The target is a DUF4219 domain-containing protein from *Austropuccinia psidii*, the fungus that causes myrtle rust; the sequence used here may be only one domain of it. The binder is a 63-residue minibinder, built largely of β-strands joined by loops. The structures are computed models, and the changes in binding described below are likewise a model's predictions, not laboratory observations.

Target sequence: MNQKLGDPRDIAIIPILDGTNYGHWSLRMKIQLRSKDLLDVCEKTVPHNTKTTITNKWCKASYKAVNLITSRMSELVFQEVVNPETIKKAYLLWTKITDRYASKRAVNRGRVWMDWQRVVYDGNLQNYIHNCCKMAIELEEVNIIIPKDLLSFSLLGKLADDPDLHQFIENLTLNEDLIEKPEEILIRLQD

Starting binder sequence: NKIVKKALSLVFKYFRPDQSRLALDYENYYIFFYRKNGKYYLFIKDYDDDDDDDAIFIEVKFR

The site lies mostly on target helices, with contributions from the loops between them. It mixes aromatic and aliphatic surface (Tyr63, Phe78, Ile87) with charge: lysines at 60, 64, 88 and 89, and an acidic residue at Glu75. The starting binder has no reliably predicted placement on this surface, so its own contacts cannot be read. Each mutant below is compared with the best sequence so far, the parent sequence.

## Mutant 1: Asp25→Glu/Tyr30→Gly/Asp48→Asn

Asp25 and Tyr30 sit on the binder's first and second strands, and Asp48 in an acidic loop. What they touch in the parent sequence is unknown. Scored in the model, the triple mutant is predicted to be beneficial, and all three swaps are carried forward. Glu25 now rests against target Tyr63, Gly30 makes slight contact with the same tyrosine, and Asn48 just reaches target Asn56. With no earlier contacts for comparison, the gain cannot be traced to any one swap.

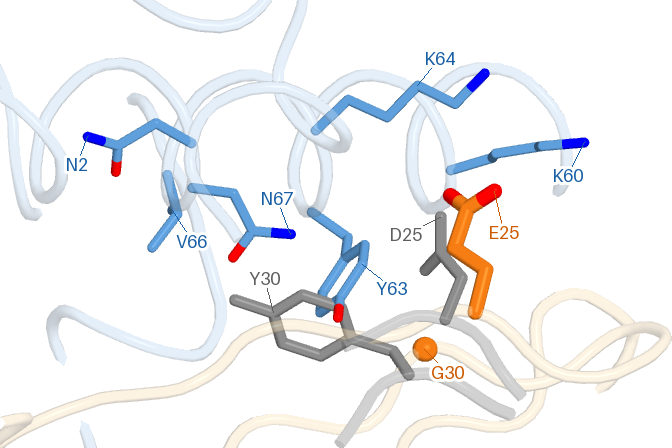
Close-up of Asp25→Glu and Tyr30→Gly, with the old side chains in gray, the new ones in orange and target residues, including Tyr63 and Lys64, in blue. Only one of the repeated predictions is pictured each time, with dashes for its possible hydrogen bonds; the text counts only contacts that most of the models share.

## Mutant 2: Lys45→Arg/Asp50→Pro

Lys45, on the third strand, lies against target Cys59. Asp50, in the acidic loop, hydrogen-bonds to target Thr52 and also touches Thr55. Under these two swaps, the predicted affinity moves sharply upward, and both join the parent sequence. Arg45 keeps Cys59, although it sits near the like-charged Lys89. Pro50 gives up Thr52 but contacts Thr55 and Cys59, while binder Tyr47 gains Cys59 and binder Asp52 gains Lys88. A plausible reason is that proline offers the loop a nonpolar surface where aspartate had a charge.

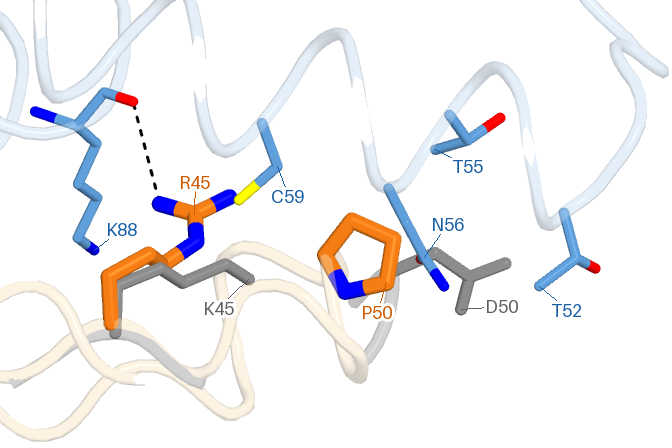
Close-up of Asp50→Pro and Lys45→Arg, with target Thr52, Thr55, Cys59 and Lys88 among the residues drawn.

## Mutant 3: Glu25→Lys/Phe32→Tyr/Asp52→Asn

On the first strand, Glu25 touches target Tyr63 and forms a salt bridge with Lys64. Phe32, on the second, contacts Phe78 and Ile87. Asp52, in the loop, touches Lys88 and pairs with Lys89. With these swaps, the binder is modelled as holding the target far less firmly, and the parent sequence stands. The model finds no dependable placement, so no new contacts can be described. Lysine at position 25 would probably repel target Lys64, though the other swaps may matter as much.

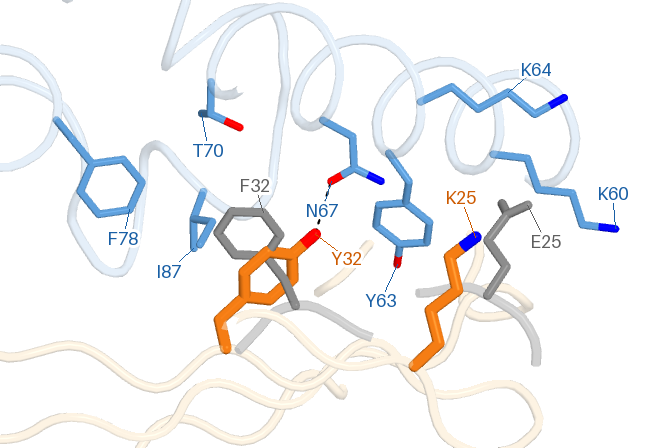
Close-up of Phe32→Tyr and Glu25→Lys, with target Tyr63, Lys64, Phe78 and Ile87 among the residues drawn.

## Mutant 4: Leu24→Pro/Phe57→Ser

Leu24, on the first strand, hydrogen-bonds through its backbone to target Tyr63. Phe57, on the fourth, lies against target Pro84. This mutant should, by prediction, bind the target far less tightly than the parent sequence, which is kept. Its position on the target is too uncertain to interpret. Proline generally suits the middle of a β-strand poorly, so Leu24→Pro may disturb the strand itself; the loss of the phenyl ring at 57 could add to the damage.

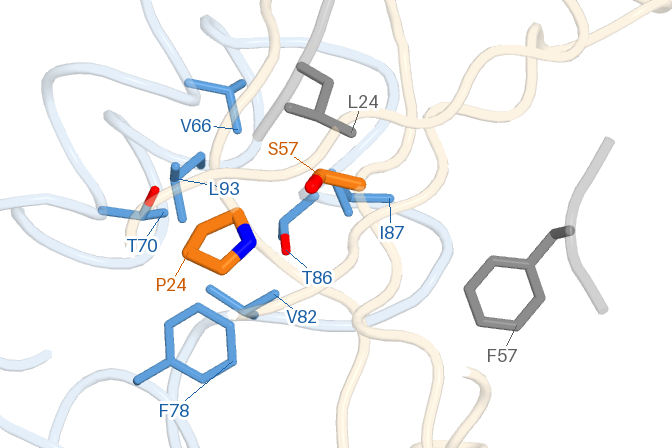
Close-up of Phe57→Ser and Leu24→Pro, the variant laid onto the earlier design's pose, with target Phe78, Val82 and Ile87 among the residues drawn.

## Mutant 5: Glu25→Lys/Tyr34→Ile/Tyr47→Trp

Glu25 again starts with its Tyr63 contact and Lys64 salt bridge. Tyr34, on the second strand, covers target Phe78 and Ile87, and Tyr47, in the loop, touches Cys59, Lys60 and Tyr63. Against the parent sequence, the mutant loses on predicted affinity by a wide margin and is dropped. No trustworthy interface emerges from the model. The charge reversal beside Lys64 is again a likely contributor, but it cannot be separated from the two tyrosine swaps.

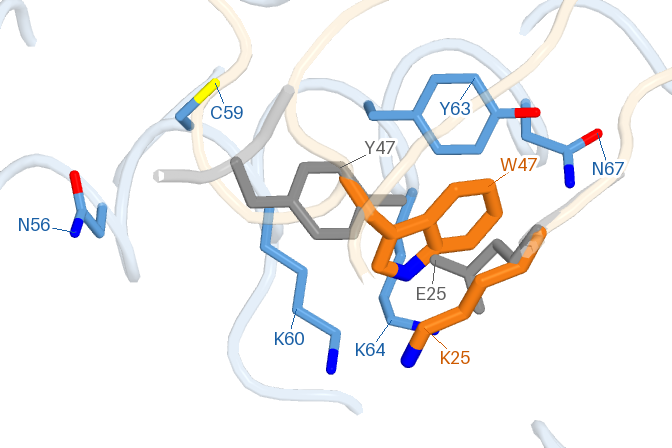
Close-up of Tyr47→Trp and Glu25→Lys, the variant laid onto the earlier design's pose, with target Cys59, Lys60, Tyr63 and Lys64 among the residues drawn.

## Mutant 6: Phe43→Val/Arg45→Thr/Asp46→Asn

These three neighbors share the third strand. Phe43 touches target Ile87 and Lys88, Arg45 contacts Cys59 close to Lys89, and Asp46 only grazes Cys59. Scored in the model, the mutant is predicted to be strongly detrimental, so the parent sequence stays. Val43 retains Ile87 but not Lys88, Thr45 has no lasting contact, and Asn46 still only grazes Cys59. Farther off, binder Arg21 loses its bonds to Met73 and Glu75, and Tyr34 loses Ile87. The smaller side chains at 43 and 45 probably cover less of the target.

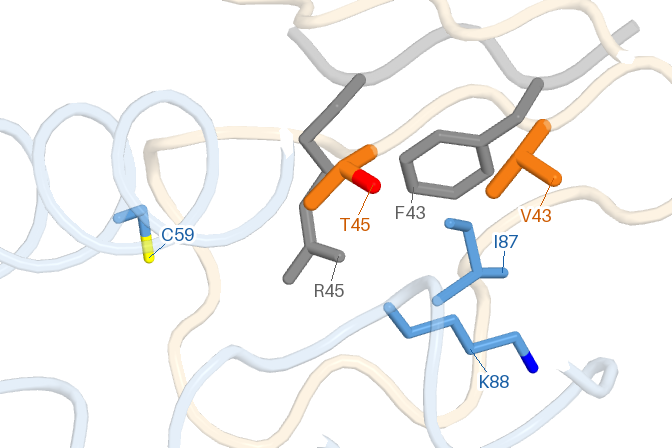
Close-up of Phe43→Val and Arg45→Thr, with target Cys59, Ile87 and Lys88 drawn.

## Mutant 7: Ser20→Ala/Ile31→Val/Tyr47→Glu

Ser20, in the loop before the first strand, hydrogen-bonds to target Glu75. Ile31, on the second strand, makes a backbone hydrogen bond to Tyr63, and Tyr47 covers Cys59, Lys60 and Tyr63. Under these swaps, the predicted affinity moves steeply downward, and none is kept. The model cannot place the mutant with confidence. Alanine has no hydroxyl to bond with Glu75, which may be part of the cost.

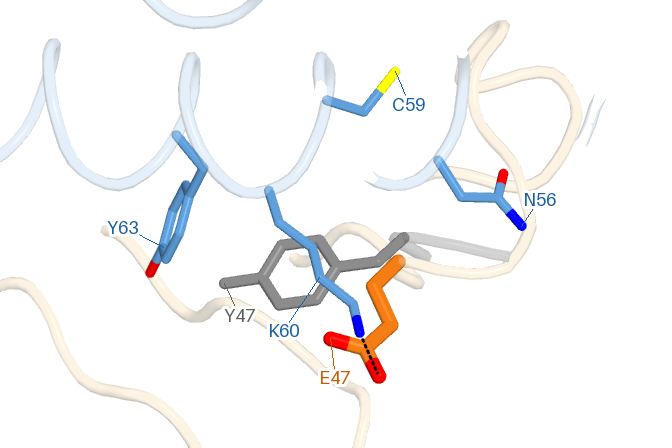
Close-up of Tyr47→Glu, with target Asn56, Cys59, Lys60 and Tyr63 drawn.

## Mutant 8: Ile31→His/Tyr34→Ser/Asp49→Thr

Ile31 and Tyr34 sit on the second strand, the first bonded through its backbone to target Tyr63, the second resting on Phe78 and Ile87. Asp49, in the loop, makes only light contact with Asn56. With these swaps, the binder is expected to hold the target much less firmly, and the parent sequence is unchanged. The new interface is unresolved. Serine is too small and polar to replace the tyrosine ring over Phe78 and Ile87, a probable factor in the loss.

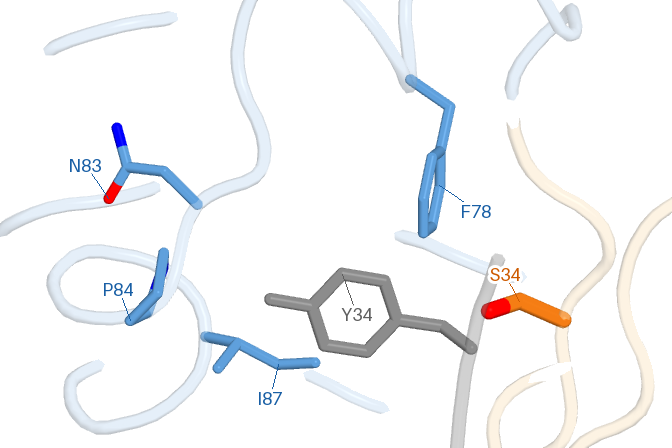
Close-up of Tyr34→Ser, with target Phe78, Asn83, Pro84 and Ile87 drawn.

## Mutant 9: Asp46→Glu/Pro50→Arg

Asp46, at the end of the third strand, has a marginal contact with target Cys59, while Pro50, in the loop, touches Thr55 and Cys59. The mutant should, by prediction, bind the target less tightly than the parent sequence, so both swaps are discarded. Neither new side chain finds a stable partner. Binder Arg21 shifts from Met73 and Glu75 to Asn67 and Thr70, and Glu25 loses its salt bridge with Lys64. Arginine at 50 brings positive charge to a lysine-rich area, which may explain part of the decline.

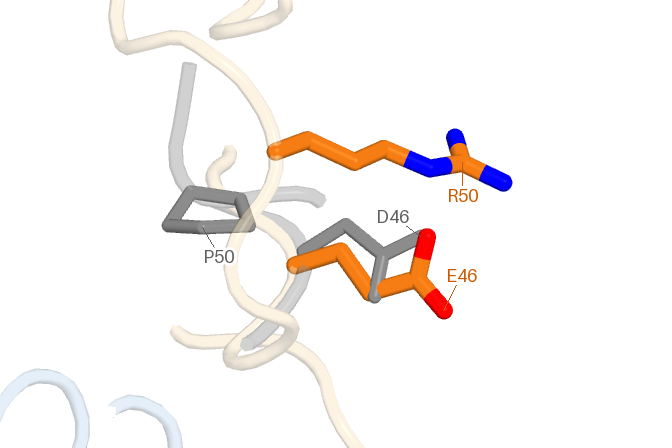
Close-up of Pro50→Arg and Asp46→Glu, the old binder laid onto the new pose, with no target residue close enough to be drawn.

## Mutant 10: Ser20→Asn/Ala23→Asn/Arg35→Lys

Ser20 bonds with target Glu75, Ala23 on the first strand sits against Asn67, and Arg35 on the second makes a backbone hydrogen bond to Gln79. Against the parent sequence, the mutant loses on predicted affinity and is set aside. Yet all three contacts survive: Asn20 even adds surface contact with Glu75, and binder Phe32 gains Val66 and Thr70. The listed contacts therefore do not explain the decline.

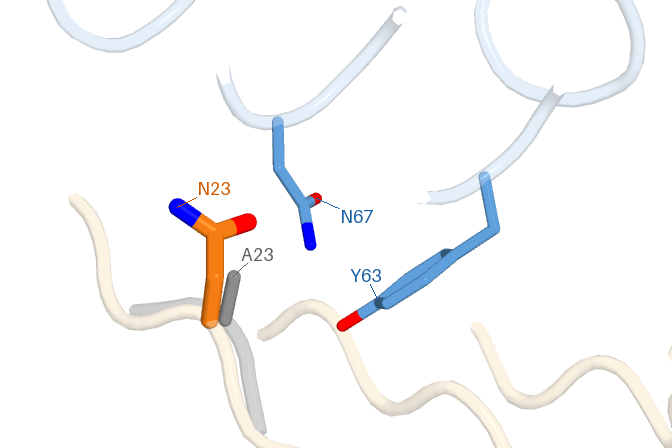
Close-up of Ala23→Asn, with target Tyr63 and Asn67 drawn.

## Mutant 11: Arg21→Phe/Arg35→Gln/Tyr47→Met

Arg21, on the first strand, is richly engaged: its side chain hydrogen-bonds to the backbone of target Thr70 and Met73, forms a salt bridge with Glu75 and touches Phe78. Arg35 has its backbone bond to Gln79, and Tyr47 its contacts with Cys59, Lys60 and Tyr63. Scored in the model, the mutant is predicted to be severely detrimental, and the parent sequence remains. Its binding arrangement is unclear. Phenylalanine cannot supply the charge that pairs with Glu75, a likely part of the loss.

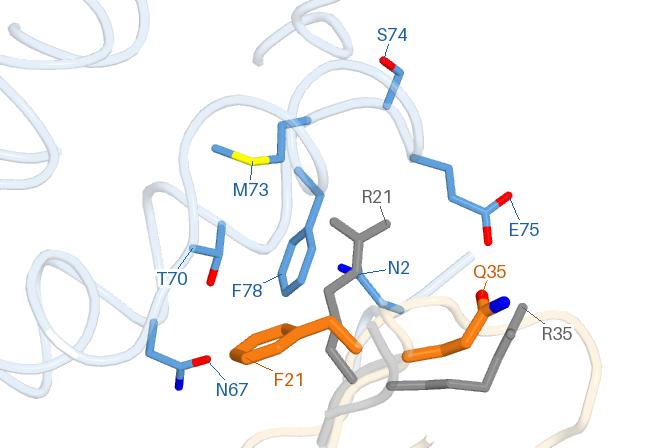
Close-up of Arg21→Phe and Arg35→Gln, with target Thr70, Met73, Glu75 and Phe78 among the residues drawn.

## Mutant 12: Ala23→Lys/Asn37→Tyr

Ala23 lies against target Asn67, and Asn37, in the loop after the second strand, makes a backbone hydrogen bond to Gln79. Under this pair of swaps, the predicted affinity drops a long way, and neither is carried on. No interface can be read reliably. Both new side chains are much larger than the old ones, so crowding is a reasonable suspicion.

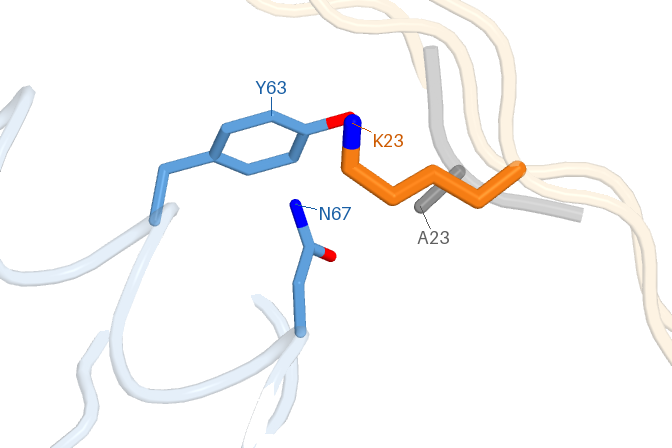
Close-up of Ala23→Lys, with target Tyr63 and Asn67 drawn.

## Mutant 13: Arg21→Pro/Tyr34→Ala/Phe43→Trp

Arg21 starts with its bonds to Thr70, Met73 and Glu75, Tyr34 with Phe78 and Ile87, and Phe43 with Ile87 and Lys88. With these swaps, the binder is modelled as holding the target far less firmly, leaving the parent sequence in place. The model offers no credible placement. As with phenylalanine at 21, proline removes the charge facing Glu75, although the changes at 34 and 43 are equally open to blame.

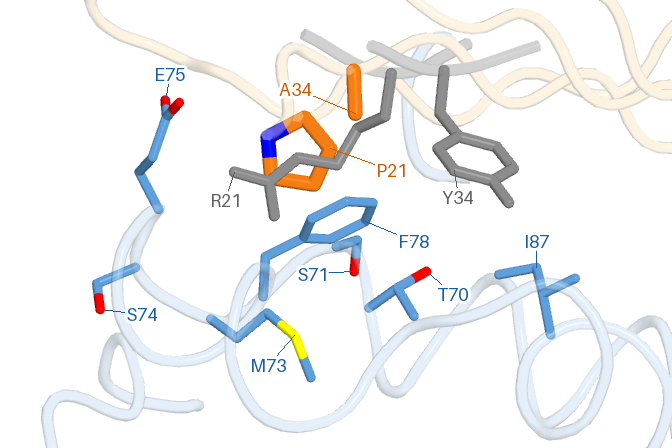
Close-up of Arg21→Pro and Tyr34→Ala, with target Thr70, Glu75, Phe78 and Ile87 among the residues drawn.

## Mutant 14: Asp52→Ile/Ala55→Asp/Phe57→His

Asp52 touches target Lys88 and pairs with Lys89. Ala55, farther along the loop, has no steady partner, and Phe57 on the fourth strand rests on Pro84. This mutant should, by prediction, bind the target more tightly than the parent sequence, and all three swaps are carried forward. Ile52 makes a backbone hydrogen bond to Lys88 and touches Lys89, Asp55 forms a salt bridge with Lys88, and His57 keeps Pro84. Arg45 also gains a bond to the Cys59 backbone, though some contacts of Phe32, Lys36 and Phe43 disappear. The new opposite-charge pairing at 55 probably helps.

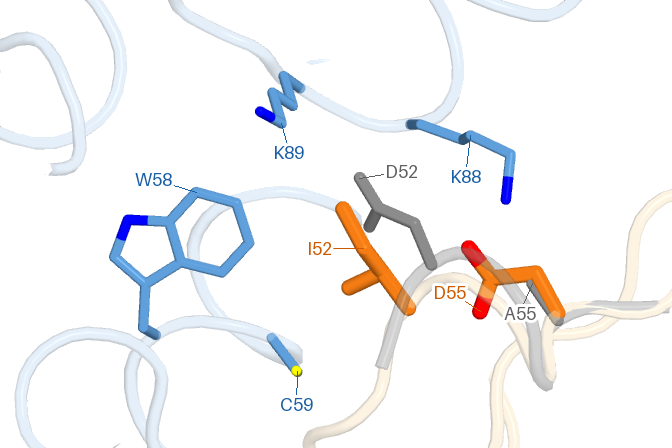
Close-up of Asp52→Ile and Ala55→Asp, the old binder laid onto the new pose, with target Trp58, Cys59, Lys88 and Lys89 drawn.

## Mutant 15: Glu27→Asn/Phe32→Leu/Asn37→Gln

Glu27, in a loop, has no steady contact; Phe32 rests on target Phe78; Asn37 keeps its backbone bond to Gln79. Against the parent sequence, the mutant loses on predicted affinity, and its swaps are rejected. Asn27 remains unengaged and Gln37 preserves the bond. Leu32 moves to Tyr63, while Leu24, Ile52 and Asp55 lose their recorded bonds to the target. Exchanging an aromatic ring for a smaller aliphatic chain may weaken the contact with Phe78.

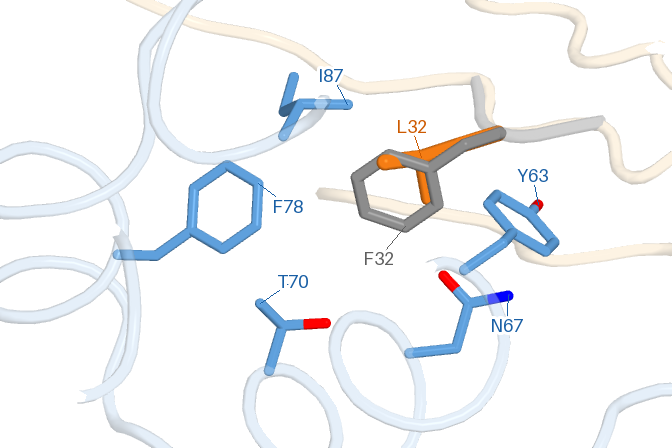
Close-up of Phe32→Leu, with target Tyr63, Asn67, Thr70, Phe78 and Ile87 drawn.

## Mutant 16: Ala23→Tyr/Arg35→Ile

Ala23 sits against target Asn67, and Arg35 bonds through its backbone to Gln79. Scored in the model, the mutant is predicted to be highly detrimental, and the parent sequence is retained. The mutant's placement is too doubtful to yield contacts. Tyrosine is far bulkier than alanine, so position 23 may lack room for it.

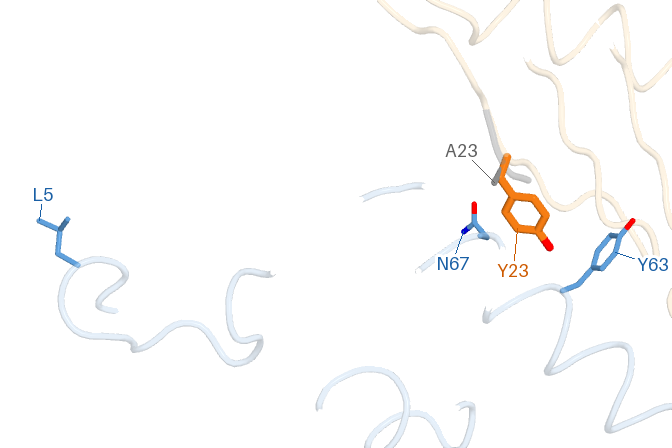
Close-up of Ala23→Tyr, with target Leu5, Tyr63 and Asn67 drawn.

## Mutant 17: Arg21→Tyr/Ala23→Lys

These first-strand residues meet neighboring parts of the target: Arg21 engages Thr70, Met73, Glu75 and Phe78, and Ala23 touches Asn67. Under both swaps, the predicted affinity falls heavily, and the parent sequence stays as it was. Again there is no interface firm enough to describe. Tyrosine lacks the positive charge that arginine offers Glu75, a probable but not isolated cause.

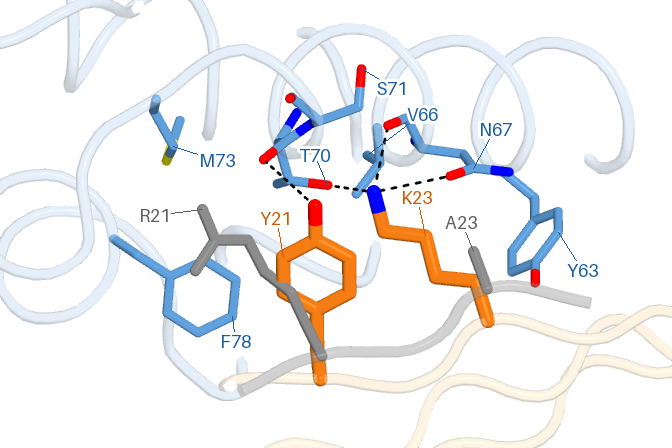
Close-up of Ala23→Lys and Arg21→Tyr, with target Asn67, Thr70, Met73 and Phe78 among the residues drawn.

## The best design and what the target wants

The best predicted design is mutant 14, which carries the swaps of mutants 1, 2 and 14. It is predicted to bind far better than the starting sequence, with a confidently modelled interface.

Final binder sequence: NKIVKKALSLVFKYFRPDQSRLALEYENYGIFFYRKNGKYYLFIRDYNDPDIDDDIHIEVKFR

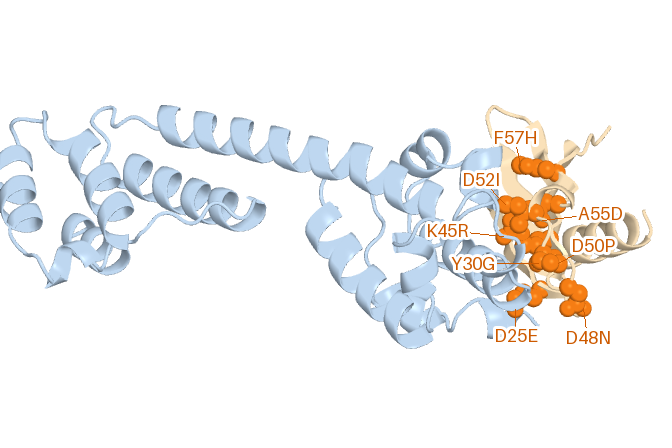
The whole final complex, with the target in pale blue, the binder in pale orange and the side chains that differ from the start shown as orange spheres.

Every mutant changed at least two positions, so these lessons are tendencies, not isolated effects. The predictions favor arginine at binder position 21, where it meets Glu75 and the backbone of Thr70 and Met73; phenylalanine, proline and tyrosine all appeared in much weaker mutants. Nearby, Ser20 also bonds with Glu75. Asparagine preserved that bond, but in a weaker mutant.

Position 23 seems to want a small residue: asparagine, lysine and tyrosine all accompanied losses. At 25, an acidic side chain suits target Lys64, and both mutants with lysine there fared far worse.

Aromatic residues are favored at 32, 34 and 43, over Phe78, Ile87 and Tyr63. An aromatic ring alone is no guarantee, since Phe32→Tyr and Phe43→Trp also came in losing combinations. Tyr47, against Lys60 and Tyr63, is likewise best left alone on present evidence.

Along the lysine-rich edge, the favored set is Arg45, Pro50, Ile52 and Asp55. Arg45 works through the backbone of Cys59 and Lys88, Pro50 offers nonpolar contact, and Asp55 pairs with Lys88. Arginine at 50 is best avoided. Finally, Leu24, Ile31, Arg35 and Asn37 bond through their backbones, so preserving the strands and the adjoining loop probably matters there; proline at 24 is a particular risk.